Q: The target is the archaeal large ribosomal subunit protein uL13: MIIIDATDLIAGRLASWVAKLALEGETIRIVNAEKTVISGRRNSTIKEFVKRINRGNALAGPFHPKRADRILKRIIRGMIPYKKERGAKAFKRIKTYLGVPSELKDKAKTIKEFQLNNSNIQRYITLQDLSRQLGGRA

The starting binder is this minibinder: SEEELRKAIEEIKRRKARYKAEFAKYAAAYRRTGDPEILRLAKKYFNAAVSLALEAALAYGDEENEEMQRLIEELKELALEMKRVLMQ

This is the structural model for those sequences.
Amino acid sequence: MIIIDATDLIAGRLASWVAKLALEGETIRIVNAEKTVISGRRNSTIKEFVKRINRGNALAGPFHPKRADRILKRIIRGMIPYKKERGAKAFKRIKTYLGVPSELKDKAKTIKEFQLNNSNIQRYITLQDLSRQLGGRA
Amino acid sequence: SEEELRKAIEEIKRRKARYKAEFAKYAAAYRRTGDPEILRLAKKYFNAAVSLALEAALAYGDEENEEMQRLIEELKELALEMKRVLMQ
């Protein structure tokens, strides 16, 4: 079991690495999912698209996650062939959390290579910020 | 890896093509019949296309691969076109 503190980790890099480990059979727990970061460019593109899709729309609301932990899990899902049995099993090995559940307290470790301060990213937001922009209560 | 990215592009393309075809089928059938169950099916594939666009943008939006970035834009445009059709 690998327990990861997602604070200030770049979402795409973390998700790719977690997807690989889960496909290899590892059990993954990610805490502080709301503190994961994405680039500001990715955020503005998503926000604009969601706004255009929802404008004047009487249709059933578009399906998208609004909680930060579910957003992170959706990013990971995008990197796993989850509709195939191997991918579905790998995806079930991954759990994401808001904050730190009591049973995982003091067990989580960061990944320095994926930290924001080791990157060229100039503009960023957290998944908590994205969640609030999408109408969630991260 | 480059191989994992190529596989992701192909999978996204297959899902895009399926959602586009299923939506077109049910949208055309709804125009002929006015059947609200057929409209529900068209809306199902519209929602699937929106979800796919969001998934791809979240997972690969910063990816330095031109084919993937073009695909993300195509997914967004497909979802917006489906919305335009449903709003008629």

A: Every structure and binding effect here is a prediction from modelled interfaces, not a measurement.

Q: After Ser51Lys and Leu80Ala, does the binder bind the target more or less avidly?

A: Less avidly, the predictions say, so the start remains the parent sequence. Binder Leu80 rests on target Arg52 and Ile53, which alanine scarcely reaches. Lys51 trades serine's hydrogen bond to target Arg74 for contact with target Phe63, and binder Lys43 leaves target Leu59. Either swap could be responsible.

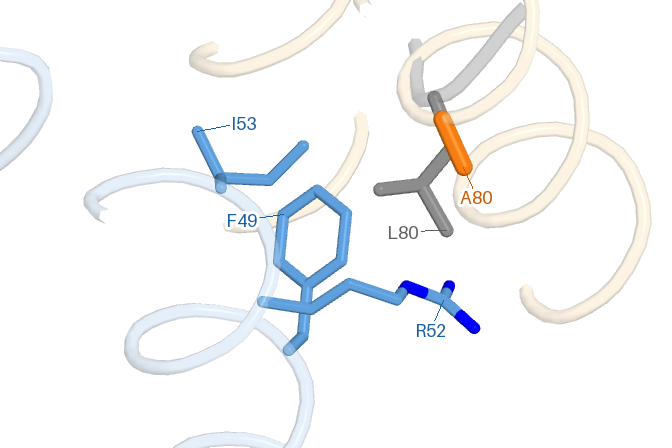
Leu80Ala near target Phe49, Arg52 and Ile53, with the old side chain gray, the new one orange and target residues blue. Dashes in these pictures mark polar contacts in a single prediction; a bond that most other predictions lack is treated as absent in the text.

Q: Phe46Tyr with Glu55Asp: good idea or bad idea for binding?

A: Neither, really. Predicted binding holds steady, and the parent sequence stays. Binder Tyr46 keeps target Ile53 and adds Leu59. Asp55 retains glutamate's salt bridge to target Arg77 and forms another with Arg74, while binder Leu54 loses target Phe49. The gains and the loss may cancel.

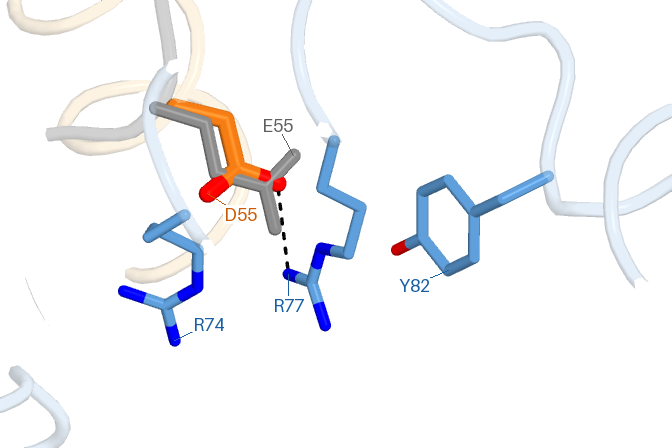
Glu55Asp beside target Arg74, Arg77 and Tyr82.

Q: Would adopting Leu58His and Leu80Glu improve our hit?

A: No, it is a predicted setback, and both are dropped. Binder His58 keeps leucine's contacts with target Ile46 and Ile75, adds Leu130 and hydrogen-bonds to His64, but loses a backbone bond to Arg42. Glu80 exchanges packing on target Arg52 and Ile53 for a salt bridge to Arg52. Polar groups may repay too little for replacing leucine on these greasy surfaces.

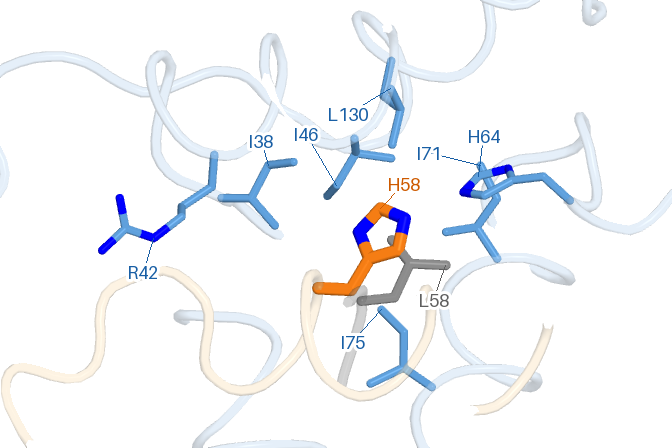
Leu58His among target Ile46, His64, Ile71, Ile75 and Leu130.

Q: Would Ala57Leu and Leu80Tyr likely compromise the binder's hold?

A: Unlikely; the modelled hold tightens, and both enter the parent sequence. Binder Ala57 only grazes the target, whereas leucine lies against its Thr45, Ile46 and Phe49. Tyr80 keeps target Arg52 and Ile53 and extends to Phe49. Together they cover more nonpolar surface, which plausibly outweighs binder Lys83 losing a hydrogen bond to the target's Arg52 backbone.

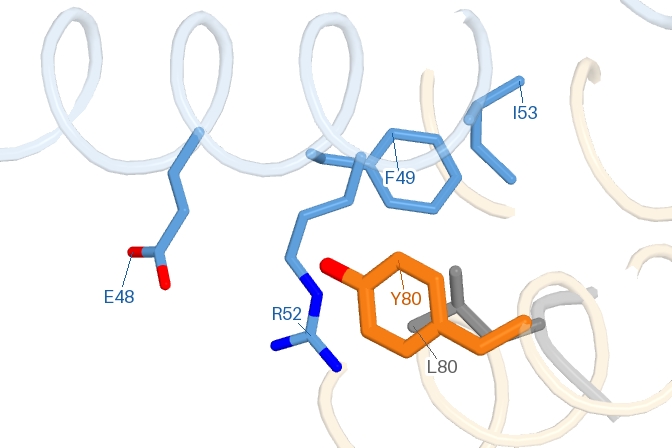
Leu80Tyr next to target Glu48, Phe49, Arg52 and Ile53.

Q: With Ser51Asp and Asn65Ser, is binding more or less avid?

A: Far less avid by prediction, and neither is kept. The variant finds no reliable placement on the target. In the parent sequence, Ser51 just brushes target Phe63 and loop residue Asn65 has no lasting partner, so those contacts don't explain the drop.

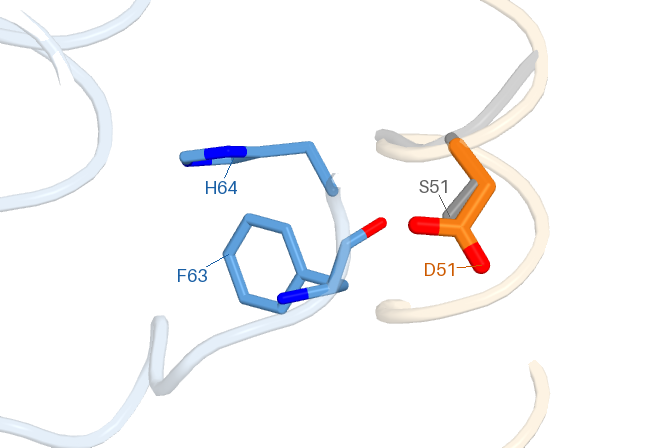
Ser51Asp near target Phe63 and His64, with the variant laid onto the parent's pose.

Q: Is Leu58Glu plus Tyr80Asp a good or a bad idea?

A: A bad one; predicted binding drops sharply, so we discard both. Binder Glu58 forms a salt bridge with target Arg74 but lets go of Ile46. Asp80 pairs with target Arg52 but gives up tyrosine's packing there and on Phe49 and Ile53. The binder also shifts. Matching the target's positive charges seems a poor substitute for covering its hydrophobic patches.

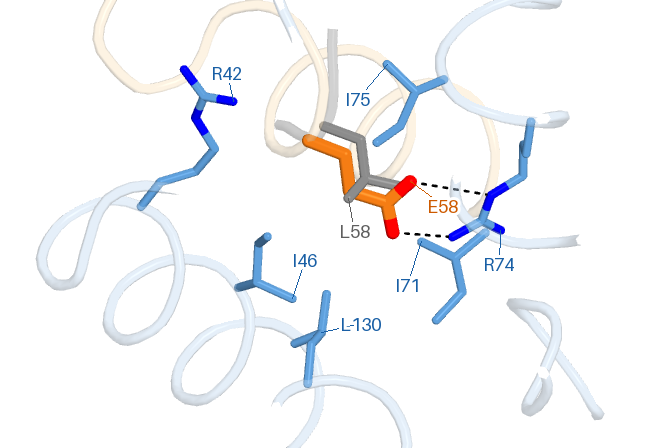
Leu58Glu among target Arg42, Ile46, Arg74 and Ile75.

Q: Would trading the parent sequence for the Ser51Lys, Leu58Trp variant be an improvement?

A: No, the models show a setback, and the parent sequence stands. Binder Lys51 again leans on target Phe63. Trp58 keeps target Ile46 and Ile75 and adds His64, Pro65, Ile71, Arg74 and Leu130, but loses the backbone bond to Arg42. The bulky ring may fit awkwardly despite its reach, though Lys51 also features in the earlier loss.

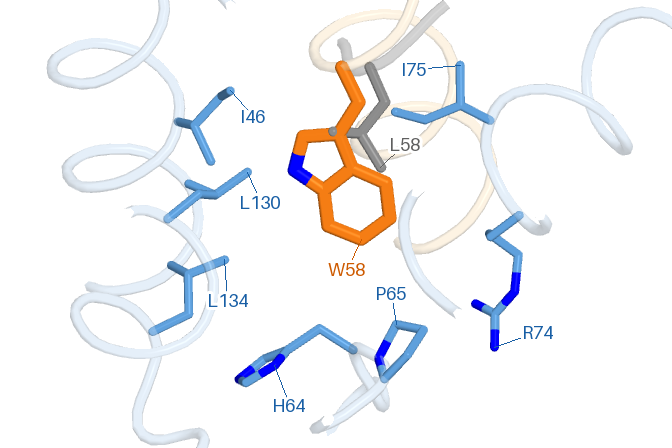
Leu58Trp surrounded by target Ile46, His64, Pro65, Arg74, Ile75 and Leu130.

Q: Are Ser51Pro and Leu58Met likely to weaken the hold?

A: Unlikely; the computed hold stays about the same, and neither is carried forward. Binder Met58 preserves leucine's contacts, including the backbone bond to target Arg42, and adds Ile71. Being flexible and nonpolar, it is a natural stand-in. Pro51 makes only glancing contact, and although proline often strains a helix, no net cost appears.

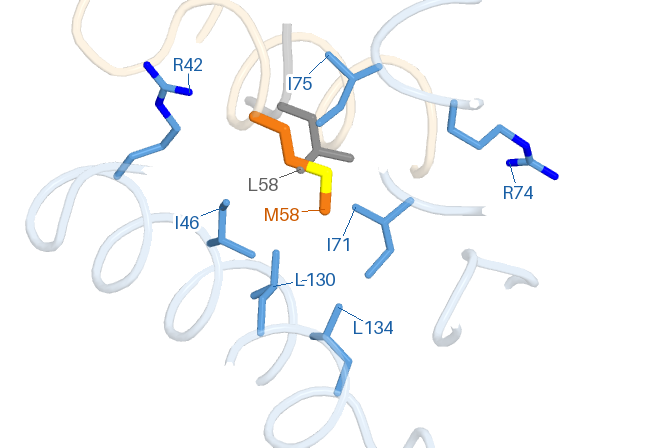
Leu58Met among target Arg42, Ile46, Ile71 and Ile75.

Q: After Glu55Gln and Leu57Ser, does the binder bind more or less avidly?

A: Less avidly, it seems from the models, so this step is set aside. Binder Gln55 still lies along target Arg74 but, being neutral, loses the salt bridge to Arg77. Small, polar Ser57 gives up leucine's packing on target Thr45, Ile46 and Phe49. This step alone cannot tell those losses apart.

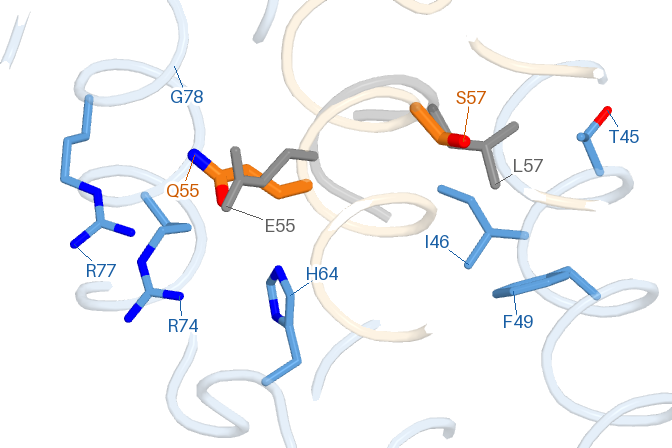
Glu55Gln and Leu57Ser with target Thr45, Ile46, Phe49, Arg74 and Arg77.

Q: What about Leu57Ala with Tyr80Glu: good or bad for binding?

A: Bad; predicted affinity falls, and the parent sequence is unchanged. Binder Ala57 makes a backbone hydrogen bond to target Arg42 but loses leucine's packing. Glu80 forms a salt bridge with target Arg52 in place of the ring's broad contact. Both withdraw from target Phe49, again suggesting that this surface favors nonpolar cover.

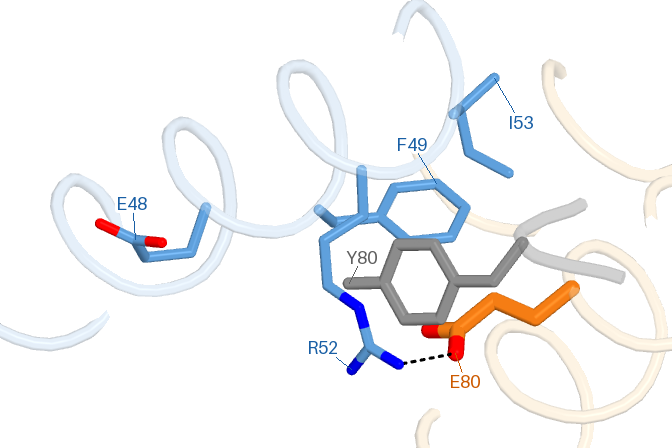
Tyr80Glu beside target Glu48, Phe49, Arg52 and Ile53.

Q: Would switching to Leu58Phe and Lys76Phe improve our hit?

A: No, that is a large predicted setback, and we keep neither. Binder Phe58 holds target Ile75 and reaches Ile38, Ile71 and Leu130, but loses Ile46 and the Arg42 backbone bond. Phe76 adds target Thr45 to lysine's contact with Phe49. Meanwhile binder Ala53 and Leu57 leave target Phe49, and binder Val50 leaves target Ile53. The rigid rings may be displacing their neighbors.

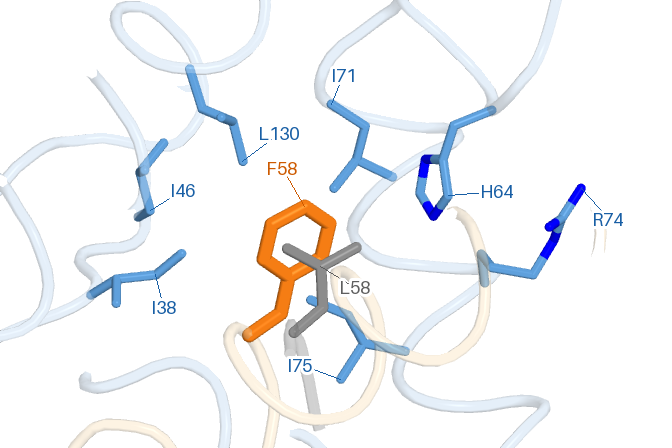
Leu58Phe among target Ile38, Ile46, Ile71, Ile75 and Leu130.

Q: Would Ala53Leu and Asp62Asn compromise the hold?

A: Yes, severely in the predictions, so both are rejected. The variant has no dependable pose. In the parent sequence, Ala53 sits against target Phe49, perhaps with no room for leucine. Binder Asp62 hydrogen-bonds to target Ser39 and forms a salt bridge with Arg42, which neutral asparagine cannot do. Crowding, the lost charge or both could matter.

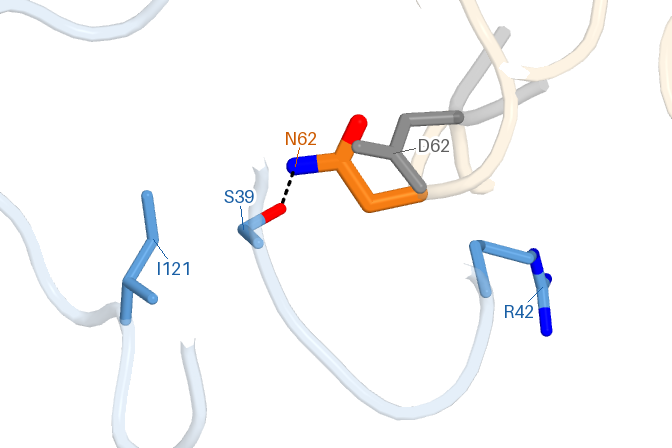
Asp62Asn near target Ser39, Arg42 and Ile121.

Q: Do Glu55Gln and Lys76Met make binding more or less avid?

A: More avid, the models suggest, and the pair joins the parent sequence. Binder Met76 covers target Thr45 as well as Phe49, without lysine's positive charge near a basic surface. Gln55 stays on target Arg74 and again loses the Arg77 salt bridge, so that bridge looks dispensable. Binder Leu57 moves from target Thr45 and Phe49 toward Arg42, which also gains a salt bridge from binder Glu73, while binder Leu58 loses target Ile46. Neither swap can take sole credit.

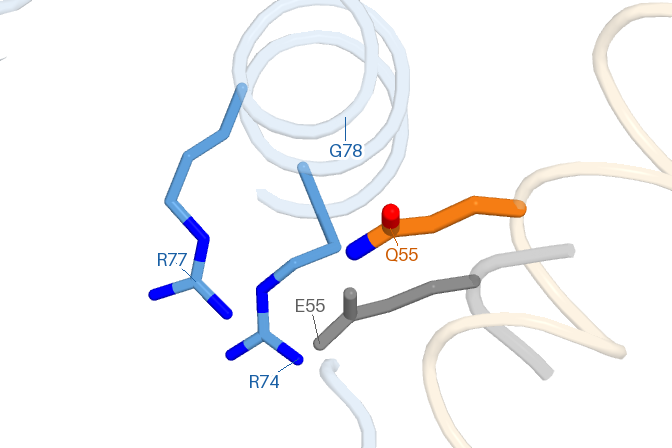
Glu55Gln alongside target Arg74, Arg77 and Gly78.

Q: Ala59Asp and Tyr60Arg: good idea or bad?

A: Bad idea; computed binding falls steeply, and the parent sequence stays. Binder Tyr60 rests on target Met79, whereas arginine finds no stable partner. Asp59, like alanine, only skims target Ile75 and Met79, but brings a charge close to those nonpolar side chains, which may be costly. Binder Glu73 also loses its salt bridge to target Arg42.

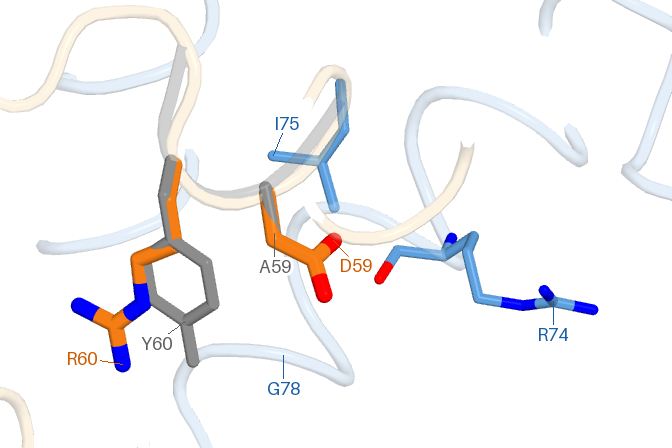
Ala59Asp and Tyr60Arg near target Arg74, Ile75 and Gly78, with the old binder laid onto the new pose.

Q: Would the Leu54His, Tyr60Met variant improve on the parent sequence?

A: No, it is a major setback by prediction, and it goes no further. No convincing complex emerges, so only the old contacts offer clues. Binder Leu54 lies against target Phe49 and His64, where histidine may be too polar. Methionine at binder position 60 may also be a poor substitute for tyrosine's flat face on target Met79.

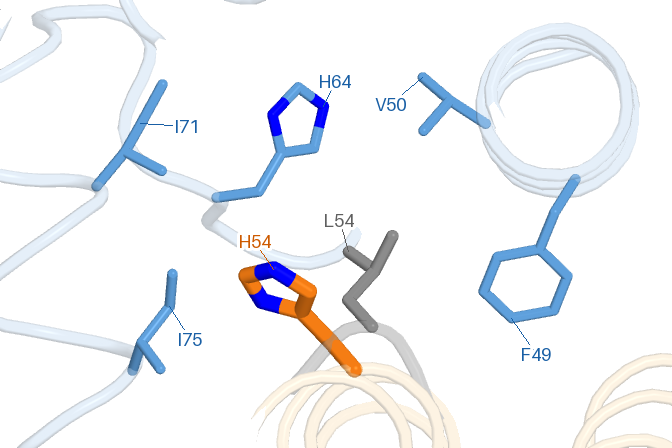
Leu54His near target Phe49, Val50 and His64, with the variant laid onto the parent's pose.

Q: Are Val50Ala and Leu54Phe likely to loosen the hold?

A: Unlikely; it is predicted to tighten, and both go into the parent sequence. Binder Phe54 leaves target Phe49, keeps His64 and gains Val50, Phe63 and Leu134. Binder Ala50 touches target Phe63 instead of valine's Phe49, Ile53 and Pro62. The smaller residue, a helical turn away, may make room for the ring. Binder Leu58 also regains target Ile46, and Gln55 hydrogen-bonds to the target's Gly78 backbone.

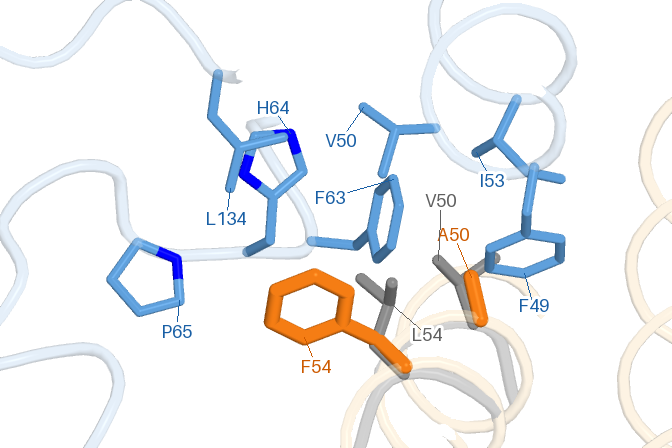
Leu54Phe and Val50Ala among target Phe49, Val50, Ile53, Phe63, His64 and Leu134.

Q: After Phe46Met and Phe54Asn, is the target bound more or less avidly?

A: Much less avidly, the predictions indicate, so neither stays. Binder Met46 keeps no consistent contact where phenylalanine covers target Ile53 and Leu59. Asn54 merely brushes target Val50 and loses Phe63, His64 and Leu134. The binder adopts a different pose, plausibly because both aromatic anchors are gone.

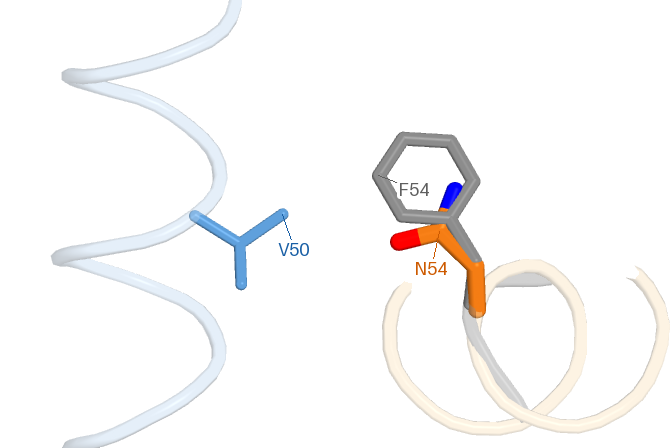
Phe54Asn near target Val50, with the old binder laid onto the new pose.

Q: Which design comes out best?

A: The one carrying Val50Ala, Leu54Phe, Glu55Gln, Ala57Leu, Lys76Met and Leu80Tyr. It is predicted to bind far better than the start, with a confidently modelled interface: SEEELRKAIEEIKRRKARYKAEFAKYAAAYRRTGDPEILRLAKKYFNAAASLAFQALLAYGDEENEEMQRLIEELMELAYEMKRVLMQ

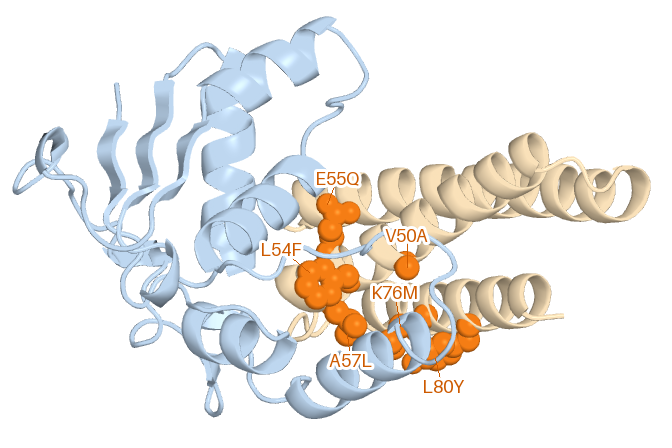
The final complex, with the target pale blue, the binder pale orange and side chains that differ from the start as orange spheres.

Q: What does this target want from a binder?

A: The predictions favor well-fitted nonpolar side chains on the binder's second and third helices, though paired swaps leave individual contributions uncertain. On the second, they favor Phe54 against target Val50, Phe63, His64 and Leu134, with a small Ala50 beside it, and Leu57 against target Arg42 and Ile46. Binder position 58 suits leucine or methionine near target Ile46 and Ile75. Aromatic rings suit binder position 46, over target Ile53 and Leu59, and position 60, over target Met79. On the third helix, Met76 and Tyr80 cover the target's patch from Thr45 through Phe49 to Ile53.

Binder position 55 accepts neutral glutamine beside target Arg74, while binder Ala53 and Asp62 seem safest left alone. The predictions disfavor rings at binder position 58, polar residues at 54, small ones at 57 and a charge at 59. Above all, they disfavor trading hydrophobic packing at 58 or 80 for salt bridges, however inviting the target's arginines look.